User: The target is a glyoxalase-like domain-containing protein from Actinomycetes.

Target sequence: MSGDATAGLADLFERVTVMHATDRWADLAEDLIATLGTPKFSDDNAWAAWETLSLSDETDGPTWSLLARTSDLDAVATRAETLGWTVGEQEDGGHETRLPLRGPSGLAVIAYARRS

Starting minibinder: EIYIKANVDEDDIYDFLARGSYAVIRRAKRAGRKATLVGFEEYPEKKYTKYINTFRIEDKDGEYYYRQIITKNN

This is the structural model for those sequences.
């Protein structure tokens, strides 16, 4: 870990996992159960989560993304802009607020914060 | 405001449930509807825990309620 003057986004994130969004949710969930075992959480039709990977049917967003938990979405937005990232609009997610981000090379990151 | 009937005090459980609730909201939005989380309940069982997210779904014709049932395994 270097002592660079430019901080990235990582120190704002408390947890990072991978999400895959698919229009073949049931088939892929079956494959993932065969590969990774029973998910930790599942609604059995549109969303399931393993330790480091979640599978969703959110096909109107990025196919692959990093889901990054933060306690401060405004700080994430500000620093991402400073780093030249594209910062989307905050969106209500029920238990969470989401902030979509896109890196200069196309990496999709969805930052989220616990509601309230 | 959200109605909560749950003993979930662990941040990790809340984090997983948060990621699930968004899928319902996005699915509603794709169909031209607005989903608002209005309830959250926990039902422990012997081998699993069931959580229920309750959403109010609104469209041009009115509103109805949808319950997302989430199973936590071990």
């Amino acid at each position: 870990m270097s002592g660079d003057a430019t901080a990235g986004l990582a120190d704002l994130f408390e947890r990072v996992t991978v999400m895959h969004a698919t229009d073949r949710w049931a088939d892929l969930a079956e494959d993932l159960i065969a590969t990774l075992g029973t998910p930790k959480f599942s609604d059995d039709n549109a969303w399931a989560a393993w330790e480091t990977l979640s599978l969703s049917d959110e096909t109107d967003g990025p196919t692959w993304s990093l889901l990054a938990r933060t306690s401060d979405l405004d700080a994430v937005a500000t620093r991402a802009e400073t780093l030249g990232w594209t910062v989307g609009e905050q969106e209500d997610g029920g238990h969470e607020t989401r902030l979509p981000l896109r890196g200069p090379s196309g990496l999709a990151v969805i930052a989220y914060a616990r509601r309230s | 405001e959200i109605y909560i009937k749950a003993n979930v005090d662990e941040d990790d459980i809340y984090d997983f449930l948060a990621r699930g609730s968004y899928a319902v909201i996005r699915r509603a939005k794709r169909a031209g509807r607005k989903a608002t989380l209005v309830g959250f309940e926990e039902y422990p069982e012997k081998k699993y825990t069931k959580y229920i997210n309750t959403f109010r779904i609104e469209d041009k014709d009115g509103e109805y309620y949808y319950r997302q049932i989430i199973t936590k395994n071990n």

All structures and binding effects here are computed rather than measured.

Is Y14E with R30H a gain-of-affinity change?

Reply: No, predicted affinity drops sharply, so the starting design stays. In the binder's helix, Tyr14 rests against target Arg114, and Arg30 forms salt bridges with target Asp57 and Asp60. The variant cannot be placed reliably, so its contacts are unknown, and neither mutation can be blamed alone.

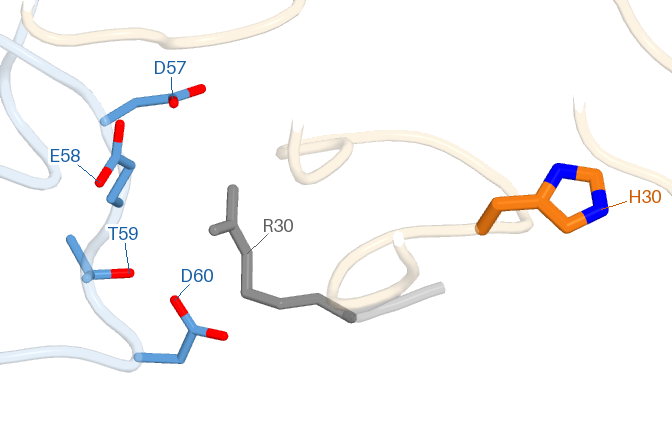
R30H, overlaid on the earlier pose near target Asp57 to Asp60, with the old side chain gray, the new one orange and target residues blue. Each close-up shows one of several predicted models, with close polar atoms joined by dashes; some don't hold up in repeat predictions, and the text doesn't count them.

User: Describe the change in predicted affinity resulting from N53Q.

Reply: Predicted affinity falls, and the mutation is dropped. Asn53, on the binder's second strand, hydrogen-bonds to target His95. The longer glutamine may fit less well, but its modelled pose is too uncertain to tell.

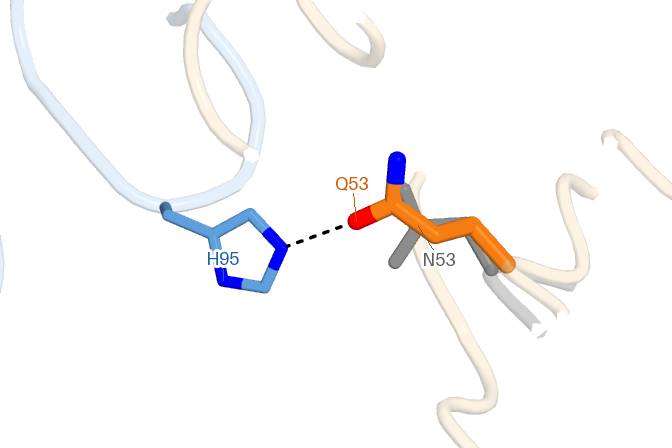
N53Q beside target His95.

User: What does R19E do to affinity for the target?

Reply: It reduces predicted affinity, so Arg19 stays. This binder helix residue lies against target Trp47, Leu67 and Tyr112 and hydrogen-bonds to target Thr17. Glutamate keeps only the Trp47 contact, the pose shifts, and binder Asp11 and Asp12 each lose a salt bridge. A long, positive side chain seems better suited here, despite target Arg15 nearby.

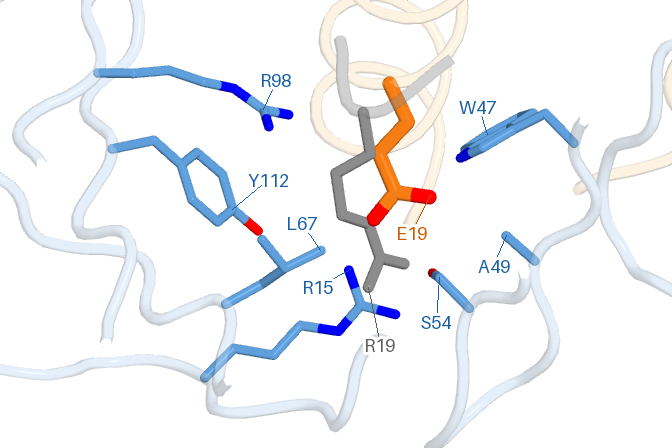
R19E among target Arg15, Trp47, Leu67 and Tyr112.

User: Does the I69V variant lose affinity?

Reply: No, predicted affinity is about the same, and the mutation is not adopted. On the binder's third strand, either side chain only grazes target Ser42 and Asp43, so removing a methyl group probably matters little.

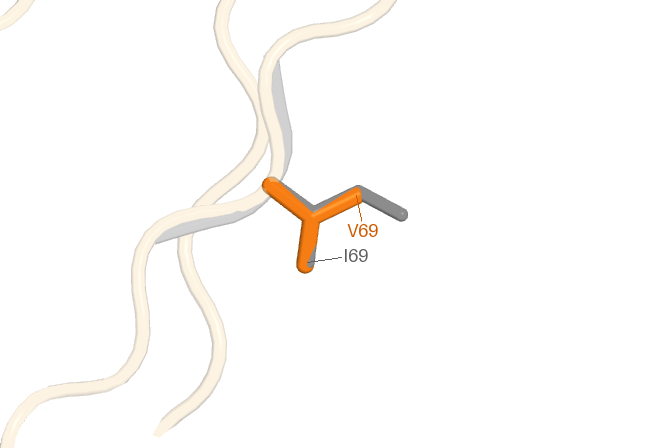
I69V, with no target residue close enough to draw.

User: Is G20F a gain-of-affinity substitution?

Reply: No, it reduces modelled affinity and is discarded. Gly20, in the binder's helix, scarcely reaches target Trp47. Phenylalanine meets target Phe41 and Asp43, but binder Arg27 loses its salt bridge to target Asp57, and binder Arg30 its hydrogen bond to that residue's backbone. The ring may be too bulky for the helix to sit as before.

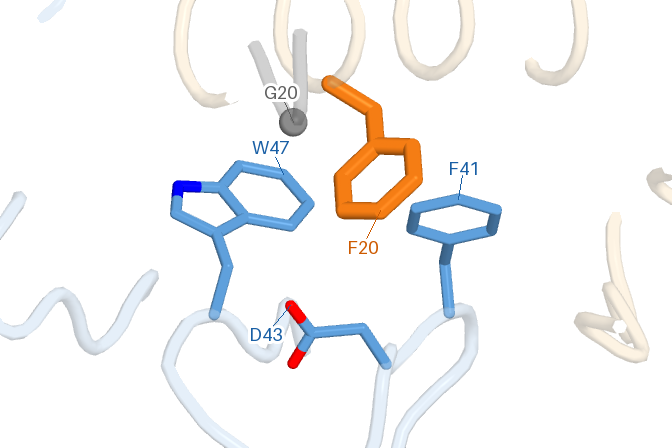
G20F near target Phe41, Asp43 and Trp47.

User: Describe how predicted affinity changes with G20V.

Reply: Predicted affinity rises, making this the best design so far. Valine only brushes target Asp43, but the pose shifts. Binder Leu17 now meets target His95, while binder Arg19 leaves target Arg15 and pairs with target Glu96, though it also nears the target's positive Arg98. A modest side chain may help by reseating the helix without phenylalanine's bulk.

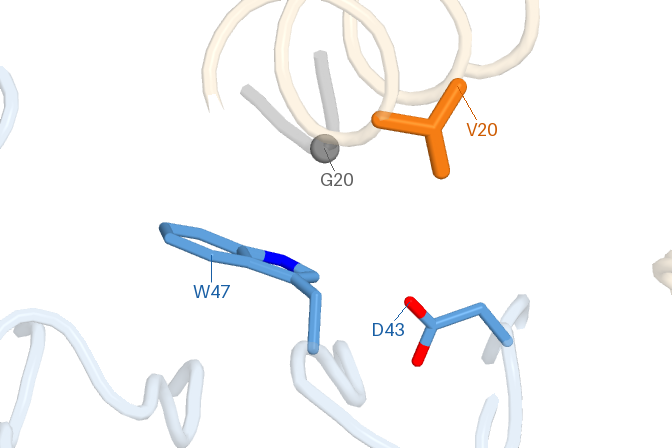
G20V near target Asp43 and Trp47.

User: With Val20 carried forward, what do L37T and N53T do to affinity?

Reply: They reduce it in the prediction, and neither is kept. Leu37, on the binder's first strand, covers target Gly94 and His95, whereas threonine only skims target Gly94 and Arg115. Binder Thr53 retains the hydrogen bond to His95, but binder Ser21 loses one to the backbone of target Gly93. Reduced nonpolar cover is a plausible cause, though this step does not separate the mutations.

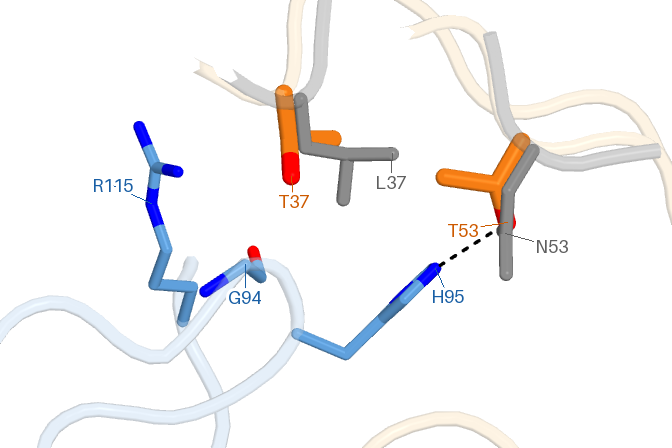
L37T and N53T around target Gly94, His95 and Arg115.

User: Does the D15Q variant lose affinity?

Reply: Yes, a loss is predicted, so Asp15 stays. From the binder's helix, it forms a salt bridge with target Arg15 and a hydrogen bond with target Tyr112. Neutral glutamine gives up both and leans on target Phe41, and binder Asp12 also loses its bridge to Arg15. This patch appears to favor negative charge.

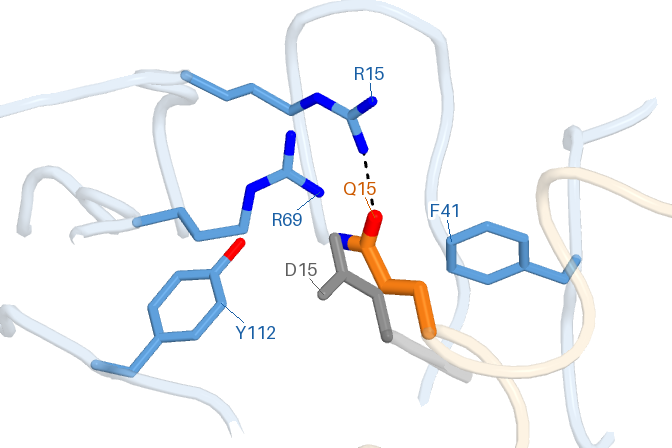
D15Q among target Arg15, Phe41, Arg69 and Tyr112.

User: Do L17Y and R26Q together bring a gain in affinity?

Reply: No, computed affinity declines, and both helix mutations are dropped. Binder Tyr17 touches target His95, as leucine does. Binder Arg26 bridges to target Asp57 and Asp60 and lies along target Glu58, while glutamine hardly reaches Asp60. Removing a positive charge beside this acidic loop may explain the result, though the tyrosine could contribute.

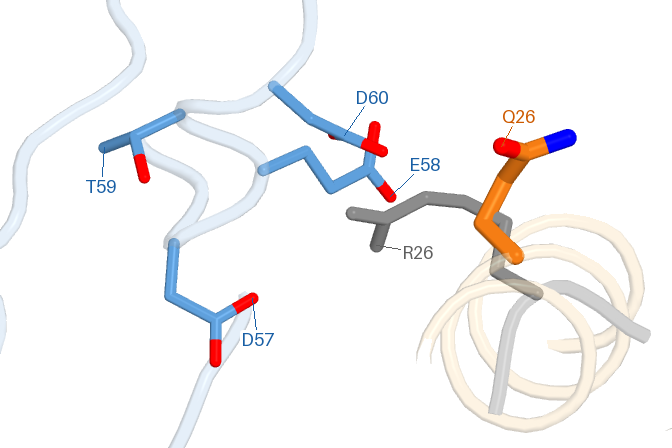
R26Q beside target Asp57, Glu58 and Asp60.

User: Describe the predicted effect of E1Q with A18E.

Reply: Predicted affinity falls, so the G20V design remains the best so far. Binder residue 1 has no lasting target contact in either form. Ala18, in the binder's helix, sits against target Glu96, so glutamate there brings like charges together. Binder Tyr22 also loses its backbone hydrogen bond to target Gly93. Repulsion and crowding are likely causes, although A18E is not tested alone.

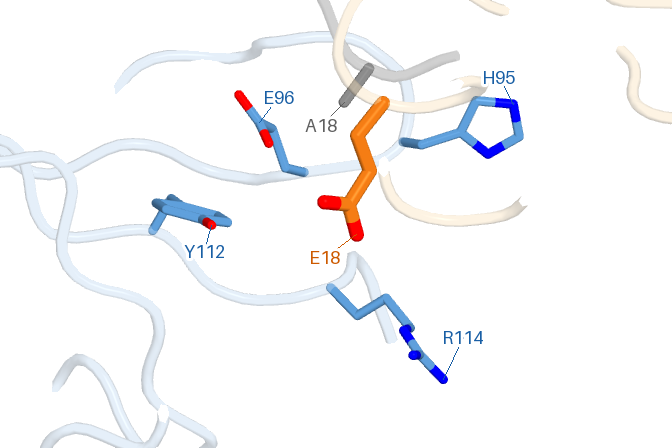
A18E near target His95, Glu96, Tyr112 and Arg114.

User: What does R19K do to affinity?

Reply: It leaves predicted affinity about level, and arginine is retained. Lysine preserves the contact with target Trp47 and the salt bridge to target Glu96, while contacts elsewhere are both gained and lost. Together with R19E, this suggests that either long, positive side chain can serve.

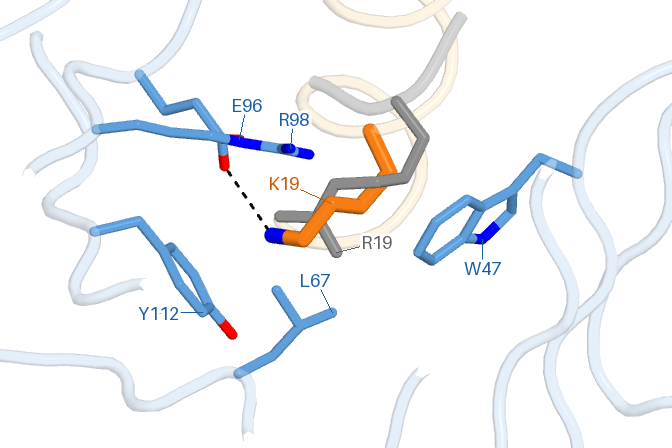
R19K among target Trp47, Glu96, Arg98 and Tyr112.

User: Does the variant with D11Y and L37Q lose affinity?

Reply: Yes, the predicted loss is large, and both are rejected. Asp11, in the binder's helix, pairs with target Arg69 and Arg114; tyrosine loses those bridges and makes only glancing contact with target Arg15. Binder Gln37 still touches target Gly94 but trades leucine's packing against target His95 for a hydrogen bond. Either change could be costly.

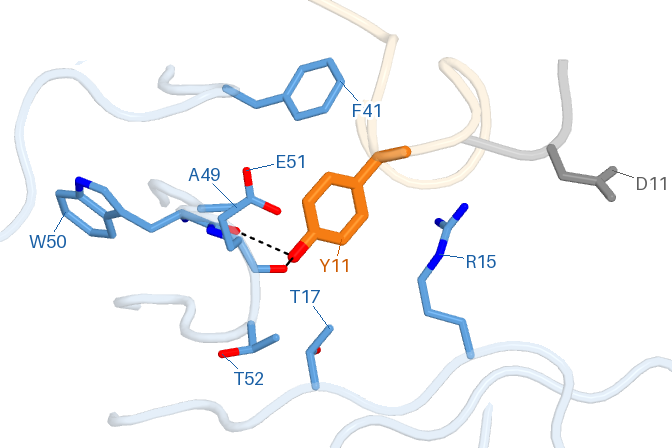
D11Y near target Arg15, Phe41 and Glu51, with the old binder overlaid on the new pose.

User: Is the combination of D15K, F16Y and R26K a gain-of-affinity change?

Reply: No, expected affinity decreases, and none of these helix mutations is kept. Binder Lys15 loses aspartate's salt bridge to target Arg15 and hydrogen bond to target Tyr112. Binder Tyr16 stays against target Phe41 and Asp43, exchanging target Ser42 for Trp47. Binder Lys26 holds target Asp60 but releases Asp57. Harm from the charge reversal would agree with D15Q, but it is not isolated here.

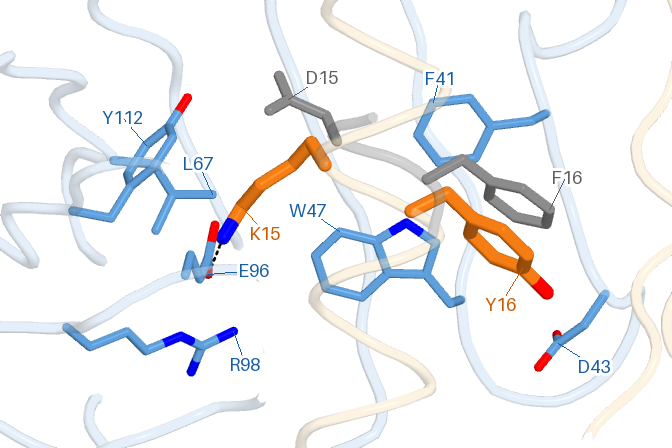
D15K and F16Y near target Phe41, Asp43, Trp47 and Tyr112.

User: Describe the change in predicted affinity from N53Q now that Val20 is present.

Reply: Predicted affinity falls again, so Asn53 stays. Glutamine keeps the hydrogen bond to target His95, and contacts even appear elsewhere, including a salt bridge from binder Asp15 to target Arg114. The contacts do not explain this result.

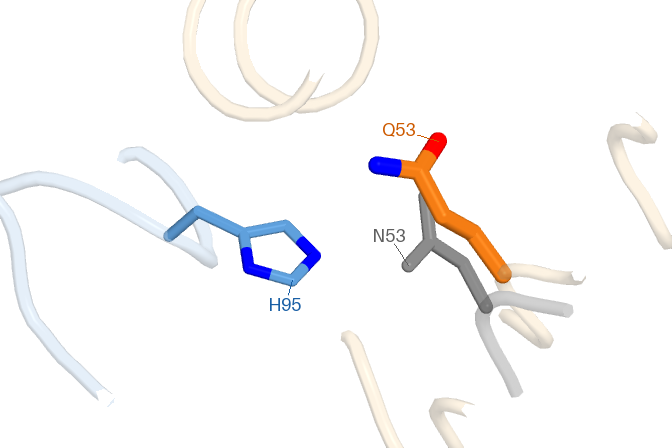
N53Q next to target His95.

User: What do E1Q, A18G and K72L do to affinity?

Reply: They raise predicted affinity, and all three join Val20 in the best design so far. Binder positions 1 and 72 make no consistent target contact before or after. Where binder Ala18 presses on target Glu96, glycine only skirts target Gly93, His95 and Glu96. Farther along the helix, binder Ile25 gains contact with target Asp92, and binder Arg27 bridges to target Asp57. Removing the methyl group may let the helix settle, but no single mutation can take the credit.

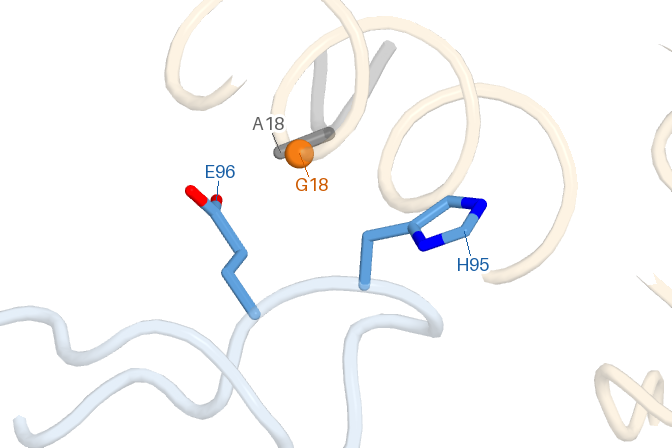
A18G beside target His95 and Glu96.

User: Does adding V8M and R30K cost affinity?

Reply: No, the variant gains predicted affinity and becomes the best design so far. In a binder loop, Val8 touches target Phe41, and the longer, flexible methionine reaches target Lys40 as well. Binder Arg30 by now only grazes target Asp60, and lysine there has no stable partner. The broader packing is a plausible cause, though the mutations come together.

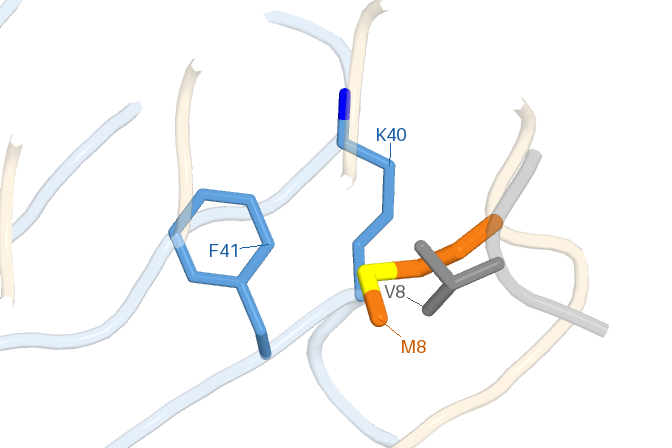
V8M against target Lys40 and Phe41.

User: Is D15E with F16W a gain-of-affinity pair?

Reply: No, modelled affinity is essentially unchanged, and neither is adopted. Binder Glu15 keeps aspartate's links to target Arg69 and Tyr112, while exchanging target Arg15 for Arg114. Binder Trp16 keeps phenylalanine's contacts with target Phe41 and Trp47, adding Ser42 and Asp43. Preserving an acid and an aromatic ring seems to be enough.

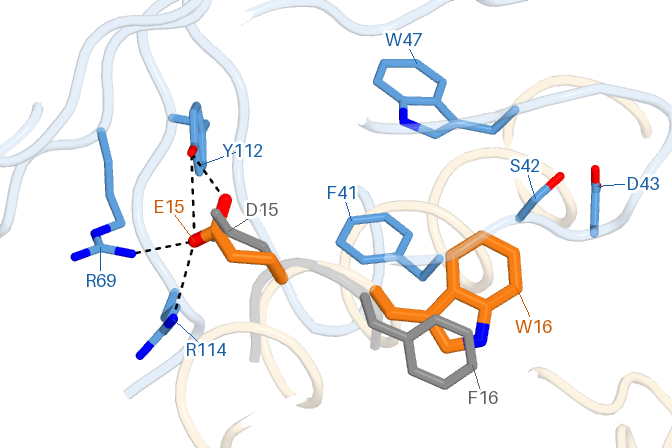
D15E and F16W among target Phe41, Trp47, Arg69, Tyr112 and Arg114.

User: Describe the change in predicted affinity resulting from G18L.

Reply: Predicted affinity falls steeply, so Gly18 stays. Leucine contacts target His95, Glu96 and Tyr112 more fully than glycine does, but binder Asp15, Leu17 and Ser21 lose their packing against target Phe41, His95 and Gly94, respectively. Bulk here probably props the helix away from the target, which also fits the step containing A18E.

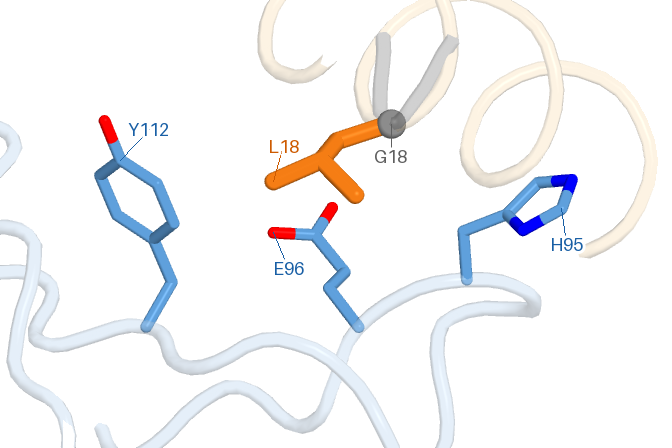
G18L against target His95, Glu96 and Tyr112.

User: What does L37D do to affinity?

Reply: It greatly reduces predicted affinity, so Leu37 stays. Aspartate still touches target Gly94, and gains a hydrogen bond to target His95 and a salt bridge to target Arg115. However, leucine's packing against His95 disappears, as does that of binder Ser21 against Gly94. The new polar bonds may not repay the cost of stripping water from a charge. A preference for nonpolar cover also fits the threonine and glutamine variants.

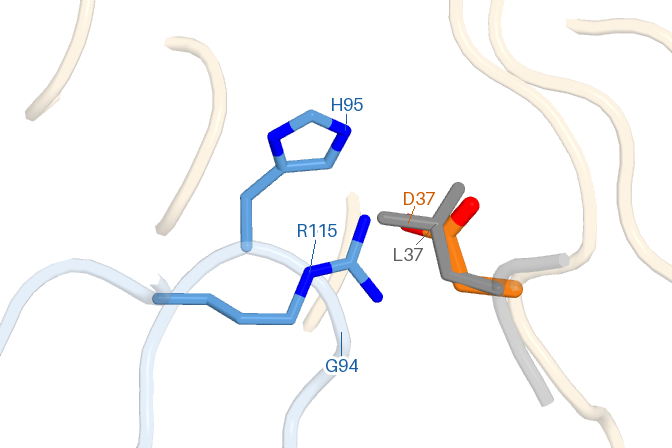
L37D near target Gly94, His95 and Arg115.

User: Which design is best overall, and what does this target want from a binder?

Reply: The best design carries E1Q, V8M, A18G, G20V, R30K and K72L. It is predicted to bind far better than the start, with a confidently modelled interface.

Final sequence: QIYIKANMDEDDIYDFLGRVSYAVIRRAKKAGRKATLVGFEEYPEKKYTKYINTFRIEDKDGEYYYRQIITLNN

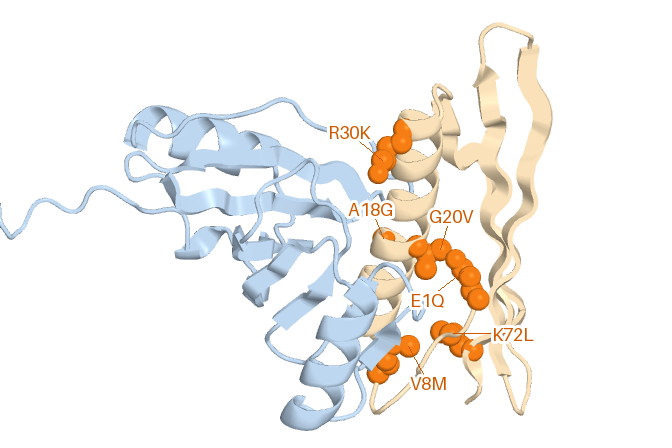
The final complex, with the target pale blue, the binder pale orange and side chains that differ from the start as orange spheres.

The predictions favor a helix whose charges complement the target's. Acidic binder residues at 11, 12 and 15 face target Arg15, Lys40 and Arg69. A long, positive side chain at binder position 19 lies across target Trp47 and pairs with Glu96, while binder Arg26 engages target Asp57 and Asp60. An aromatic ring at binder position 16 meets target Phe41 and Trp47, flanked by binder Met8 and Val20.

Around the target loop from Gly93 to His95, they favor a close fit: binder Gly18 leaves room, Ser21 and Tyr22 hydrogen-bond to the loop's backbone, Leu37 provides nonpolar cover, and Asn53 bonds to the histidine.

On the binder, the predictions argue against bulk at 18, a large ring at 20, loss of the acid at 15, an acid at 19, polar replacements at 37 and glutamine at 53. They also suggest judging a new contact by what it displaces elsewhere in the interface.